# Nanobody mutations against a Sphingomonadaceae VOC domain protein

The nanobody covered a surface near the C-terminus of its target, a VOC domain-containing protein from Sphingomonadaceae. This surface consists of a helix, nonpolar at its start and charged further along, and the loop that follows. Every structure and binding outcome described here was computed, and none was measured.

Target sequence: MATQADAGLSGVNRFIGRQFDQVAFVVDELEAAKERFGRIYGIQSWNTWRNLADGQSHKVYRGTPGDYQFSCAYGYVGDMQVELCQHDGGRSVYKDWLDTRGPGLHHLAFRLDERPEYEAACAAFEQQGAPLAMGGEIEGAGVWAYYDTVEQLGCYTELYWSSPAVLEIFERMKRGEQVEIAR

Starting nanobody: QVQLVESGGGSVQAGGSLRLSCAASGSISSIFEIGWFRQAPGKEREGVAALLREVGATYYANSVKGRFTVSLDNAKNTVYLQMNSLKPEDTALYYCAAKTLEGRGRTDADAYTYWGQGTQVTVSA

Predicted structure:
Amino acid sequence: MATQADAGLSGVNRFIGRQFDQVAFVVDELEAAKERFGRIYGIQSWNTWRNLADGQSHKVYRGTPGDYQFSCAYGYVGDMQVELCQHDGGRSVYKDWLDTRGPGLHHLAFRLDERPEYEAACAAFEQQGAPLAMGGEIEGAGVWAYYDTVEQLGCYTELYWSSPAVLEIFERMKRGEQVEIAR
Amino acid sequence: QVQLVESGGGSVQAGGSLRLSCAASGSISSIFEIGWFRQAPGKEREGVAALLREVGATYYANSVKGRFTVSLDNAKNTVYLQMNSLKPEDTALYYCAAKTLEGRGRTDADAYTYWGQGTQVTVSA
């Protein structure tokens, strides 16, 4: 028998892809986590960005303007992007998770190929009753949203879109290259 | 439609430096990414470094990270490859190449549409 939460999310599958694009963990400290995940999963190369919320716009945390700060590291197991997320300040779903569950698996993500597809997927999650828990945008580069599926699935579901430039960056990272911002 | 002209190659002792230039002309707005490739005798052409124009991101092969730097002069439409701490194994013919959006998501040489004629870099022990 479906619960109200389960019934409220039927149909969103028509708006998302047939593979996960990212698996993400929230961690207490990024450098120690890179070492552990690298040793255990054989991830040889990490690309790390600190203060990633700086320069983002349209930041939202649970219905209010977002003040979150965080850092991420990206590594790959085959084609699967492994993201490690460190809470750095403000309010965030990472902090909420750490406070209630400790470090661990936090979200699974689907990338949408085009901006209108991303917006349609977001609307589908919202219309089916999954609240937007956190999100933001890097103008011209990407947009992301975490939908609260924790009760139904045990983790958040991320939807995101990336510009061609960001997709190139991801492909370079997947091949083990170090990506730097040119000045 | 895009013309690429490399310069700056030459001979240098190990530990030395060289700066390669890649001047672009023509349909410059179509360029998504400029890459540097190199080919040593008897080997496959390999990617060395690249610069993604829209966001200014740069990429480096592990063998050159920390020694080579890519930069862009937008006013001159010229991409530079600064090569420091050169080693004999850096000896190769170096090519500048340009990728349009049709090549996005692919990183091998086949993704690049426009190529320069190459400039020789020779590093002696």

Numbering is sequential along each chain rather than following an antibody scheme. The target's helix contributed residues from Pro164 to Arg175, and its loop ran on to Ala182. All lower-numbered residues below, and all mutations, belong to the binder. Each trial was built on the current lead, initially the starting nanobody, and compared with it.

## 1. G56L

G56L left predicted affinity essentially unchanged. Gly56 in CDR2 only grazed the target's Glu180 and Ala182, and leucine merely added a glancing approach to Ile181. The larger side chain apparently found little to bury, and it was not kept.

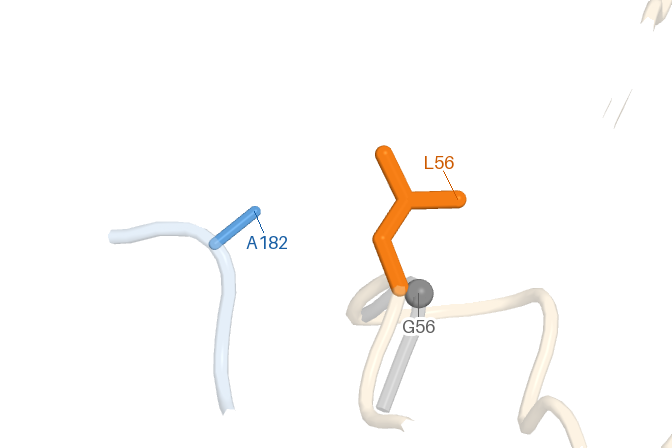
G56L beside the target's Ala182, with the old side chain in gray, the new one in orange and target residues in blue, as in all close-ups. Throughout, dashed lines are the polar contacts of just the one model drawn; the text follows the consensus of the predictions, so the two can differ.

## 2. L52D/T58I/Y59W

With L52D/T58I/Y59W, all in CDR2, the modelled interface deteriorated. Leu52 had rested against the target's Ala165, Glu168 and Ile169, and Tyr59 against Ile169, Arg172 and Val179. Thr58 had formed a backbone hydrogen bond with Glu180. The variant could not be placed reliably. An aspartate among nonpolar groups and near Glu168 was a plausible liability, though it was not tested alone.

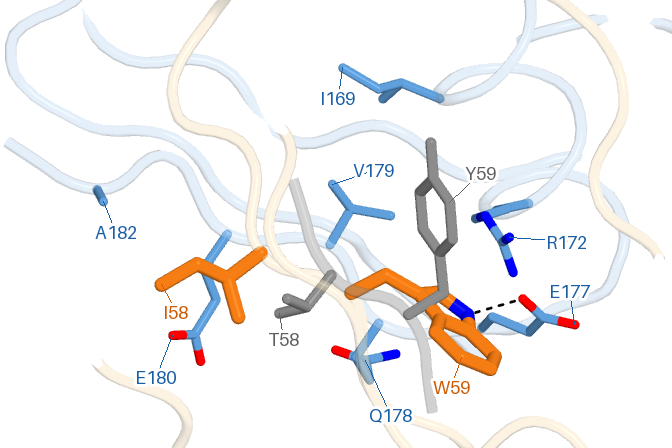
Y59W and T58I near the target's Ile169, Arg172, Val179 and Glu180.

## 3. A50Q/T107Y

A50Q/T107Y underperformed in silico. Ala50 in CDR2 had just reached the target's Arg172, while Thr107 in CDR3 lay against Arg172 and Arg175 and hydrogen-bonded to the latter. Both replacements were larger and may have crowded the arginines, but no dependable binding geometry emerged to show this.

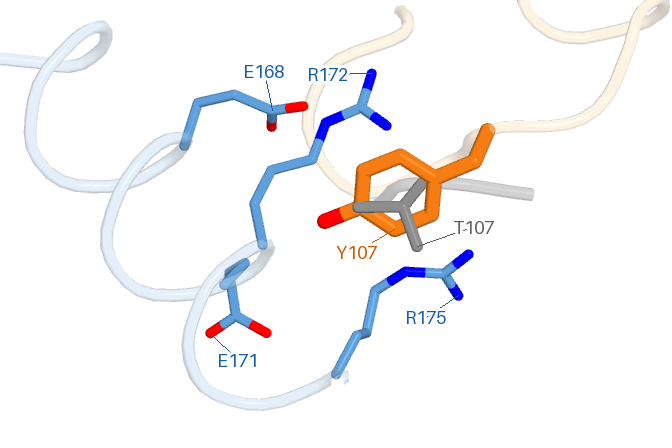
T107Y with the target's Glu168, Glu171, Arg172 and Arg175.

## 4. F32N/A50E

F32N/A50E lowered predicted affinity. Phe32 in CDR1 had covered the target's Pro164, Ala165 and Glu168, a patch that a small polar asparagine would probably shield less well. Glutamate at position 50 might have paired with Arg172, but the variant's placement was too uncertain to assess either change.

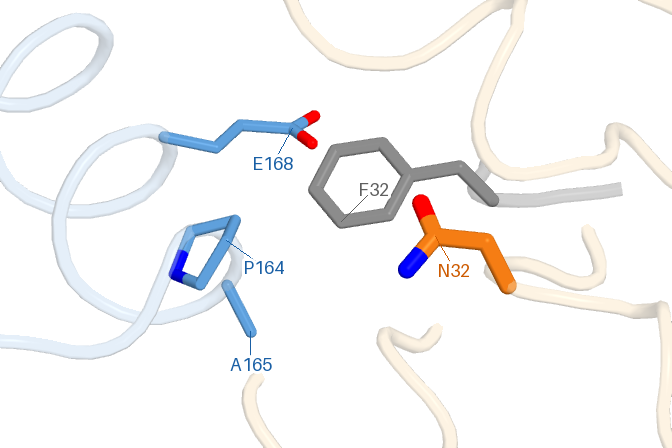
F32N beside the target's Pro164, Ala165 and Glu168.

## 5. R104L

R104L improved the modelled interface greatly. Arg104 in CDR3 had contacted only the target's Pro164, whereas leucine also reached Leu167 and Glu168. A compact hydrocarbon probably suited the proline and leucine surfaces better than a long, charged side chain that is costly to strip of water. This single mutant became the current lead.

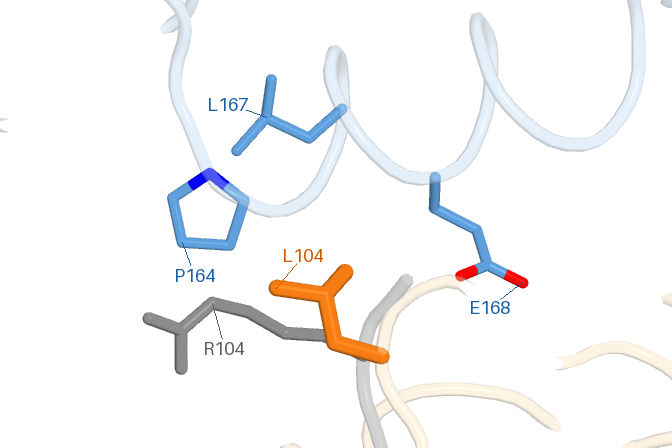
R104L with the target's Pro164, Leu167 and Glu168.

## 6. G56L/A109P

Predicted affinity fell with G56L/A109P. In the current lead, Gly56 made a backbone hydrogen bond to the target's Ala182, and leucine preserved it. Position 109 in CDR3 had no persistent target contact as either residue, so the contacts did not explain the loss. Since G56L had been neutral earlier, proline may have distorted CDR3.

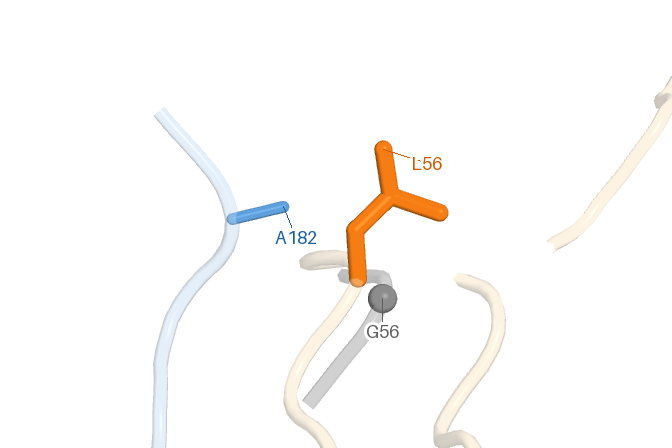
G56L next to the target's Ala182.

## 7. G56P/T107G

G56P/T107G performed about as well as the current lead in silico and was not adopted. Pro56 kept the backbone bond to the target's Ala182 and added packing against it. Gly107 gave up threonine's packing on the two arginines but hydrogen-bonded to Arg175 through its backbone. Meanwhile, the binder's Val55 shifted from Ala165 to Ile181, and Lys99 settled against Glu168. Gains and losses may have cancelled.

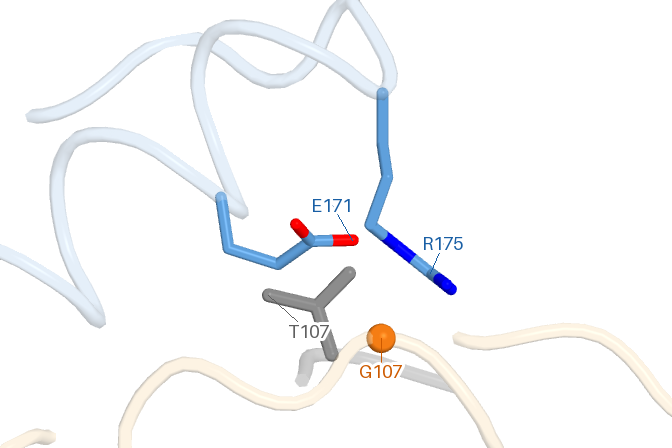
T107G near the target's Glu171 and Arg175, with the old binder laid onto the new pose.

## 8. E33W/T58A/G105H

The modelled interface deteriorated sharply under E33W/T58A/G105H. Glu33 in CDR1 had formed a salt bridge with the target's Arg172, Thr58 had bonded to Glu180 through both backbone and side chain, and the backbone of Gly105 in CDR3 had bonded to Glu168. No credible complex was predicted. The mutations removed two polar side chains and added bulk close to the helix, any of which could have mattered.

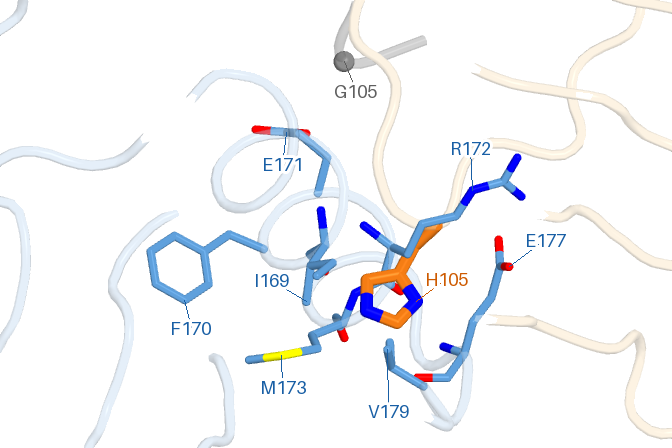
G105H near the target's Ile169, Glu171 and Arg172, with the variant laid onto the earlier design's pose.

## 9. F32L/L52F

F32L/L52F underperformed by a wide margin in silico. Phe32 and Leu52 had shared the target's Ala165 and Glu168, with Phe32 extending to Pro164 and Leu52 to Ile169. Exchanging them left the binding mode unresolved. Both remained hydrophobic, which suggested that shape mattered here as well as nonpolar character.

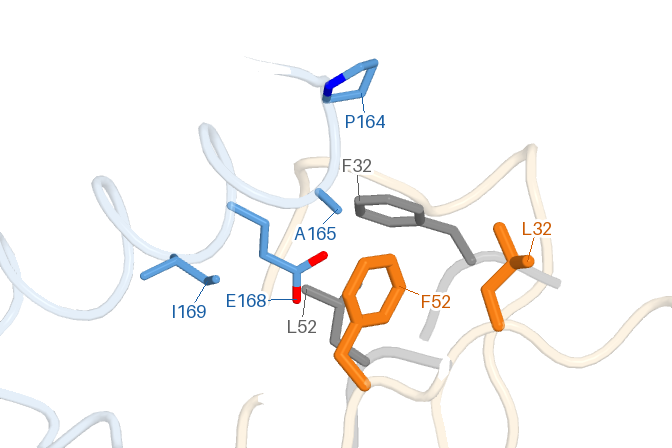
L52F and F32L around the target's Pro164, Ala165, Glu168 and Ile169.

## 10. A50E/T107L/Y112E

A50E/T107L/Y112E brought a steep fall in predicted affinity. It removed the side chains through which Thr107 bonded to the target's Arg175 and Tyr112, also in CDR3, bonded to Arg172. Two new glutamates near Arg172 did not yield a trustworthy complex. They may have repelled the binder's Glu33 or the target's Glu168.

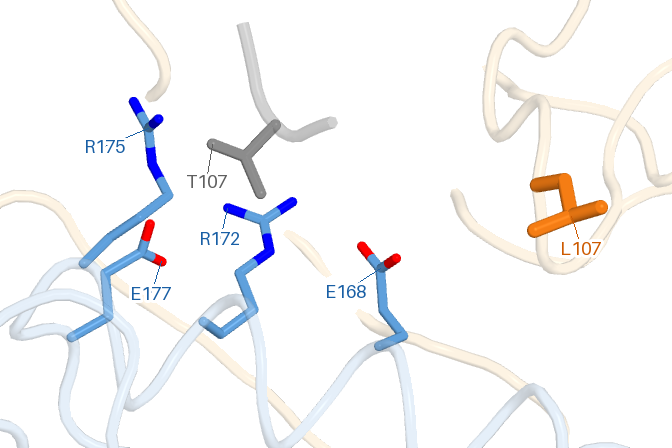
T107L near the target's Arg172 and Arg175, with the variant laid onto the earlier design's pose.

## 11. E33Q/G56P/T107G

E33Q/G56P/T107G lowered predicted affinity. Gln33 hydrogen-bonded to the target's Glu168 and Arg172, relieving the like-charge contact with the first but losing the salt bridge to the second. Pro56 again contacted Ala182. Gly107 only brushed Arg175, which gained a bond from the backbone of Gly105.

G56P/T107G had been neutral on the same lead in trial 7, so the loss pointed to E33Q. The salt bridge was apparently worth more than the nearby repulsion cost.

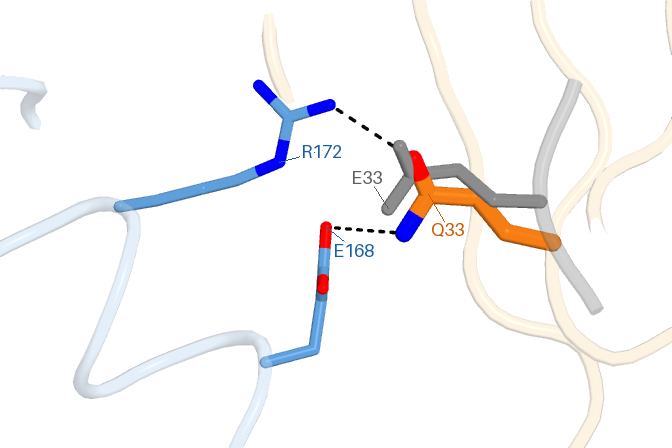
E33Q with the target's Glu168 and Arg172.

## 12. I34V/G56L/T107D

With I34V/G56L/T107D, the modelled interface improved. Asp107 lost threonine's contact with the target's Arg172 but formed a salt bridge to Arg175. Position 34 in CDR1 stayed out of the interface, and Leu56 skimmed the target loop without glycine's bond to Ala182. Elsewhere, the binder's Glu54 met Ala165 and the Gly105 backbone bonded to Arg175, while Leu104 lost touch with Glu168.

The new charge pair was the likeliest explanation, although no variant isolated it. All three mutations passed into the current lead.

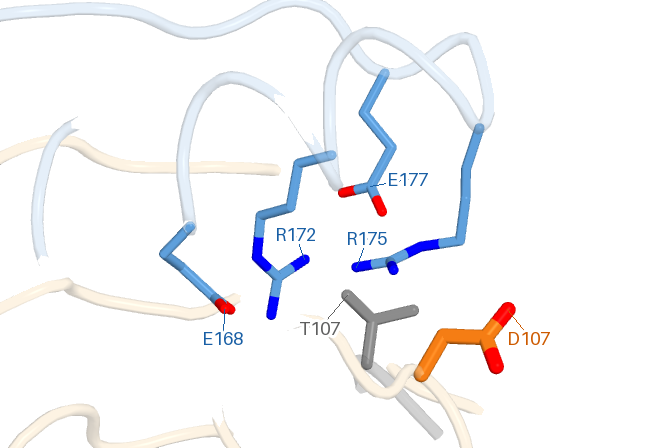
T107D with the target's Glu168, Arg172, Arg175 and Glu177.

## 13. F32Y/T58L

F32Y/T58L underperformed the current lead in silico. Tyr32 held none of phenylalanine's contacts with the target's Pro164, Ala165 and Glu168, perhaps because its hydroxyl was hard to accommodate there. Leu58 retained the backbone bond to Glu180. Leu104 regained Glu168, but Val55 lost Ala165 and Gly105 lost Arg175. The contacts implicated position 32 more than 58, without separating them.

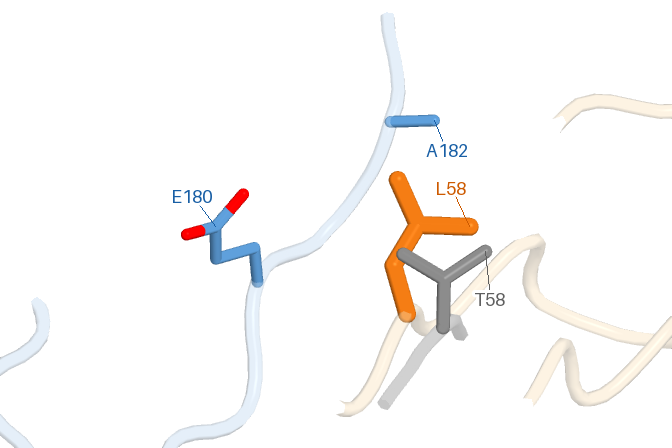
T58L beside the target's Glu180 and Ala182.

## 14. V55R/L56T

Predicted affinity dropped heavily with V55R/L56T, and the variant had no well-defined placement. In CDR2, Val55 had sat against the target's Ala165, while Leu56 was peripheral. Position 56 had already accepted several residues, making a long, charged arginine at the small nonpolar contact the more likely cause.

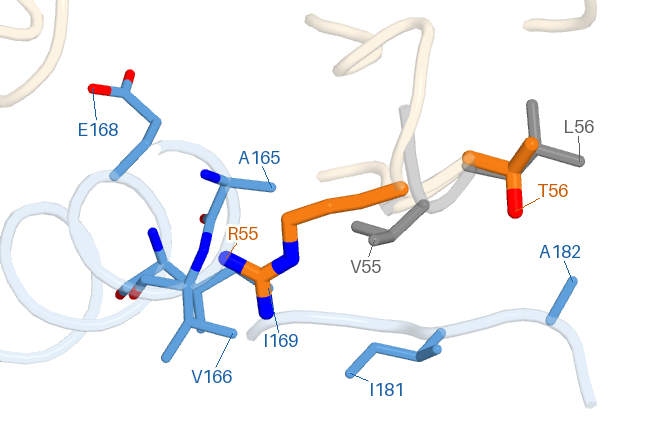
V55R and L56T near the target's Ala165, Ile169, Ile181 and Ala182, with the variant laid onto the earlier design's pose.

## 15. F32Y/E33T/L52V

F32Y/E33T/L52V made the modelled interface deteriorate severely, leaving no reliable view of the new contacts. Thr33 could not replace the salt bridge to the target's Arg172, and Val52 had less reach than leucine toward Ala165, Glu168 and Ile169. Tyr32 had already lost its grip on the helix in trial 13. These costs may have accumulated.

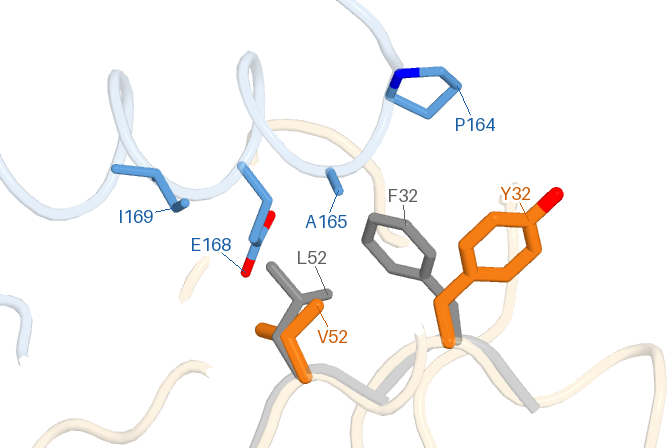
F32Y and L52V near the target's Pro164, Ala165, Glu168 and Ile169, with the variant laid onto the earlier design's pose.

## 16. A57R/Y59Q

In silico, A57R/Y59Q fell far short of the current lead. In CDR2, Ala57 had nestled against the target's Ile169, and Tyr59 had lain along Arg172 and Val179. The variant's position on the target was uncertain. Arginine probably fitted poorly against isoleucine, and glutamine lacked tyrosine's broad ring, but their effects could not be separated.

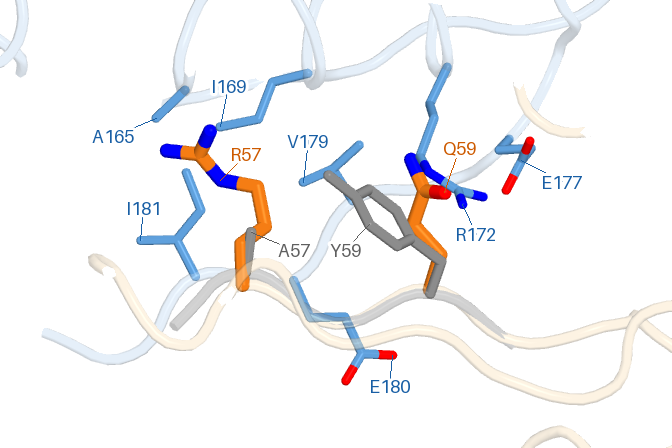
A57R and Y59Q near the target's Ile169, Arg172 and Val179, with the variant laid onto the earlier design's pose.

## 17. F32L/R53P

F32L/R53P raised predicted affinity and became the current lead. Leu32 kept phenylalanine's contacts with the target's Pro164, Ala165 and Glu168, and Leu104 picked up Leu167 again. Neither arginine nor proline at position 53 engaged the target consistently. Proline may have stiffened CDR2, but the contacts did not reveal which mutation helped. Leucine's fit at position 32 suggested that L52F had been the main problem in trial 9.

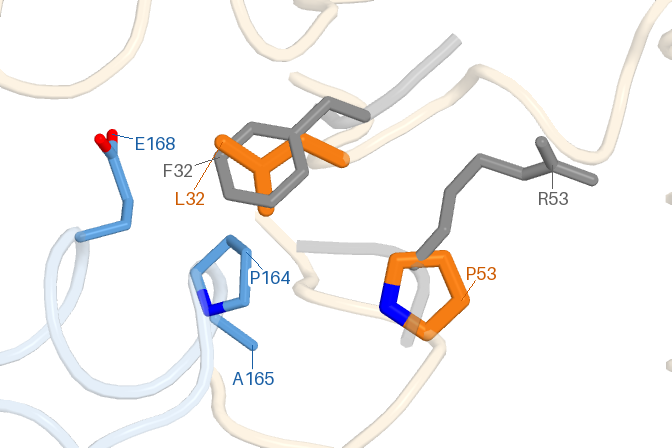
F32L and R53P, shown with the target's Pro164, Ala165 and Glu168.

## The resulting design

The best design overall carried F32L/I34V/R53P/G56L/R104L/T107D. It far outperformed the starting nanobody in silico, and its interface was predicted with confidence.

Final nanobody: QVQLVESGGGSVQAGGSLRLSCAASGSISSILEVGWFRQAPGKEREGVAALLPEVLATYYANSVKGRFTVSLDNAKNTVYLQMNSLKPEDTALYYCAAKTLEGLGRDDADAYTYWGQGTQVTVSA

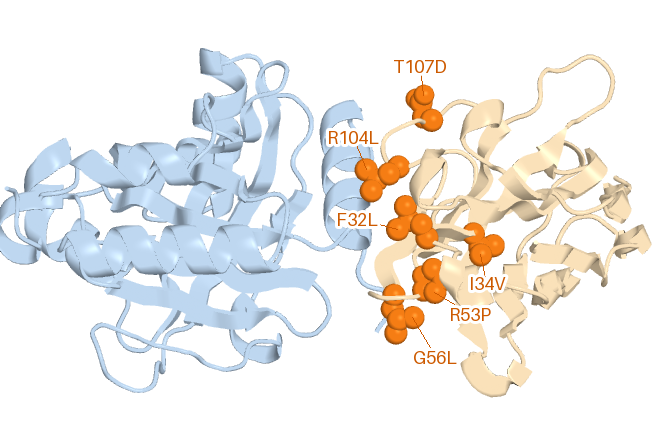
The whole final complex, with the target in pale blue, the binder in pale orange and side chains that differ from the start as orange spheres.

## What this target wants from a binder

At the start of the target helix, the predictions favored nonpolar side chains. Leu104 against Pro164 and Leu167 was the clearest gain, supported by Leu32 and Leu101 around Pro164. Leu52, Val55 and Ala57 covered Ala165 and Ile169 between them.

Further along, the predictions favored specific charge pairs: the binder's Glu33 with Arg172, Lys99 with Glu168, and Asp107 with Arg175. Tyr59 and Tyr112 also held Arg172, while the Gly105 backbone bonded to Glu168 and Arg175. The target loop was bound largely through the backbone, with Thr58 pairing with Glu180 and Leu56 with Ala182. Position 56 tolerated glycine, proline and leucine.

The predictions argued against neutralizing Glu33. More tentatively, because these mutations came in groups, they disfavored polar groups at 32, charges at 52, 55 or 57, other side-chain shapes at 52, replacing alanine at 50 or tyrosine at 59, and added bulk at 105 or 107.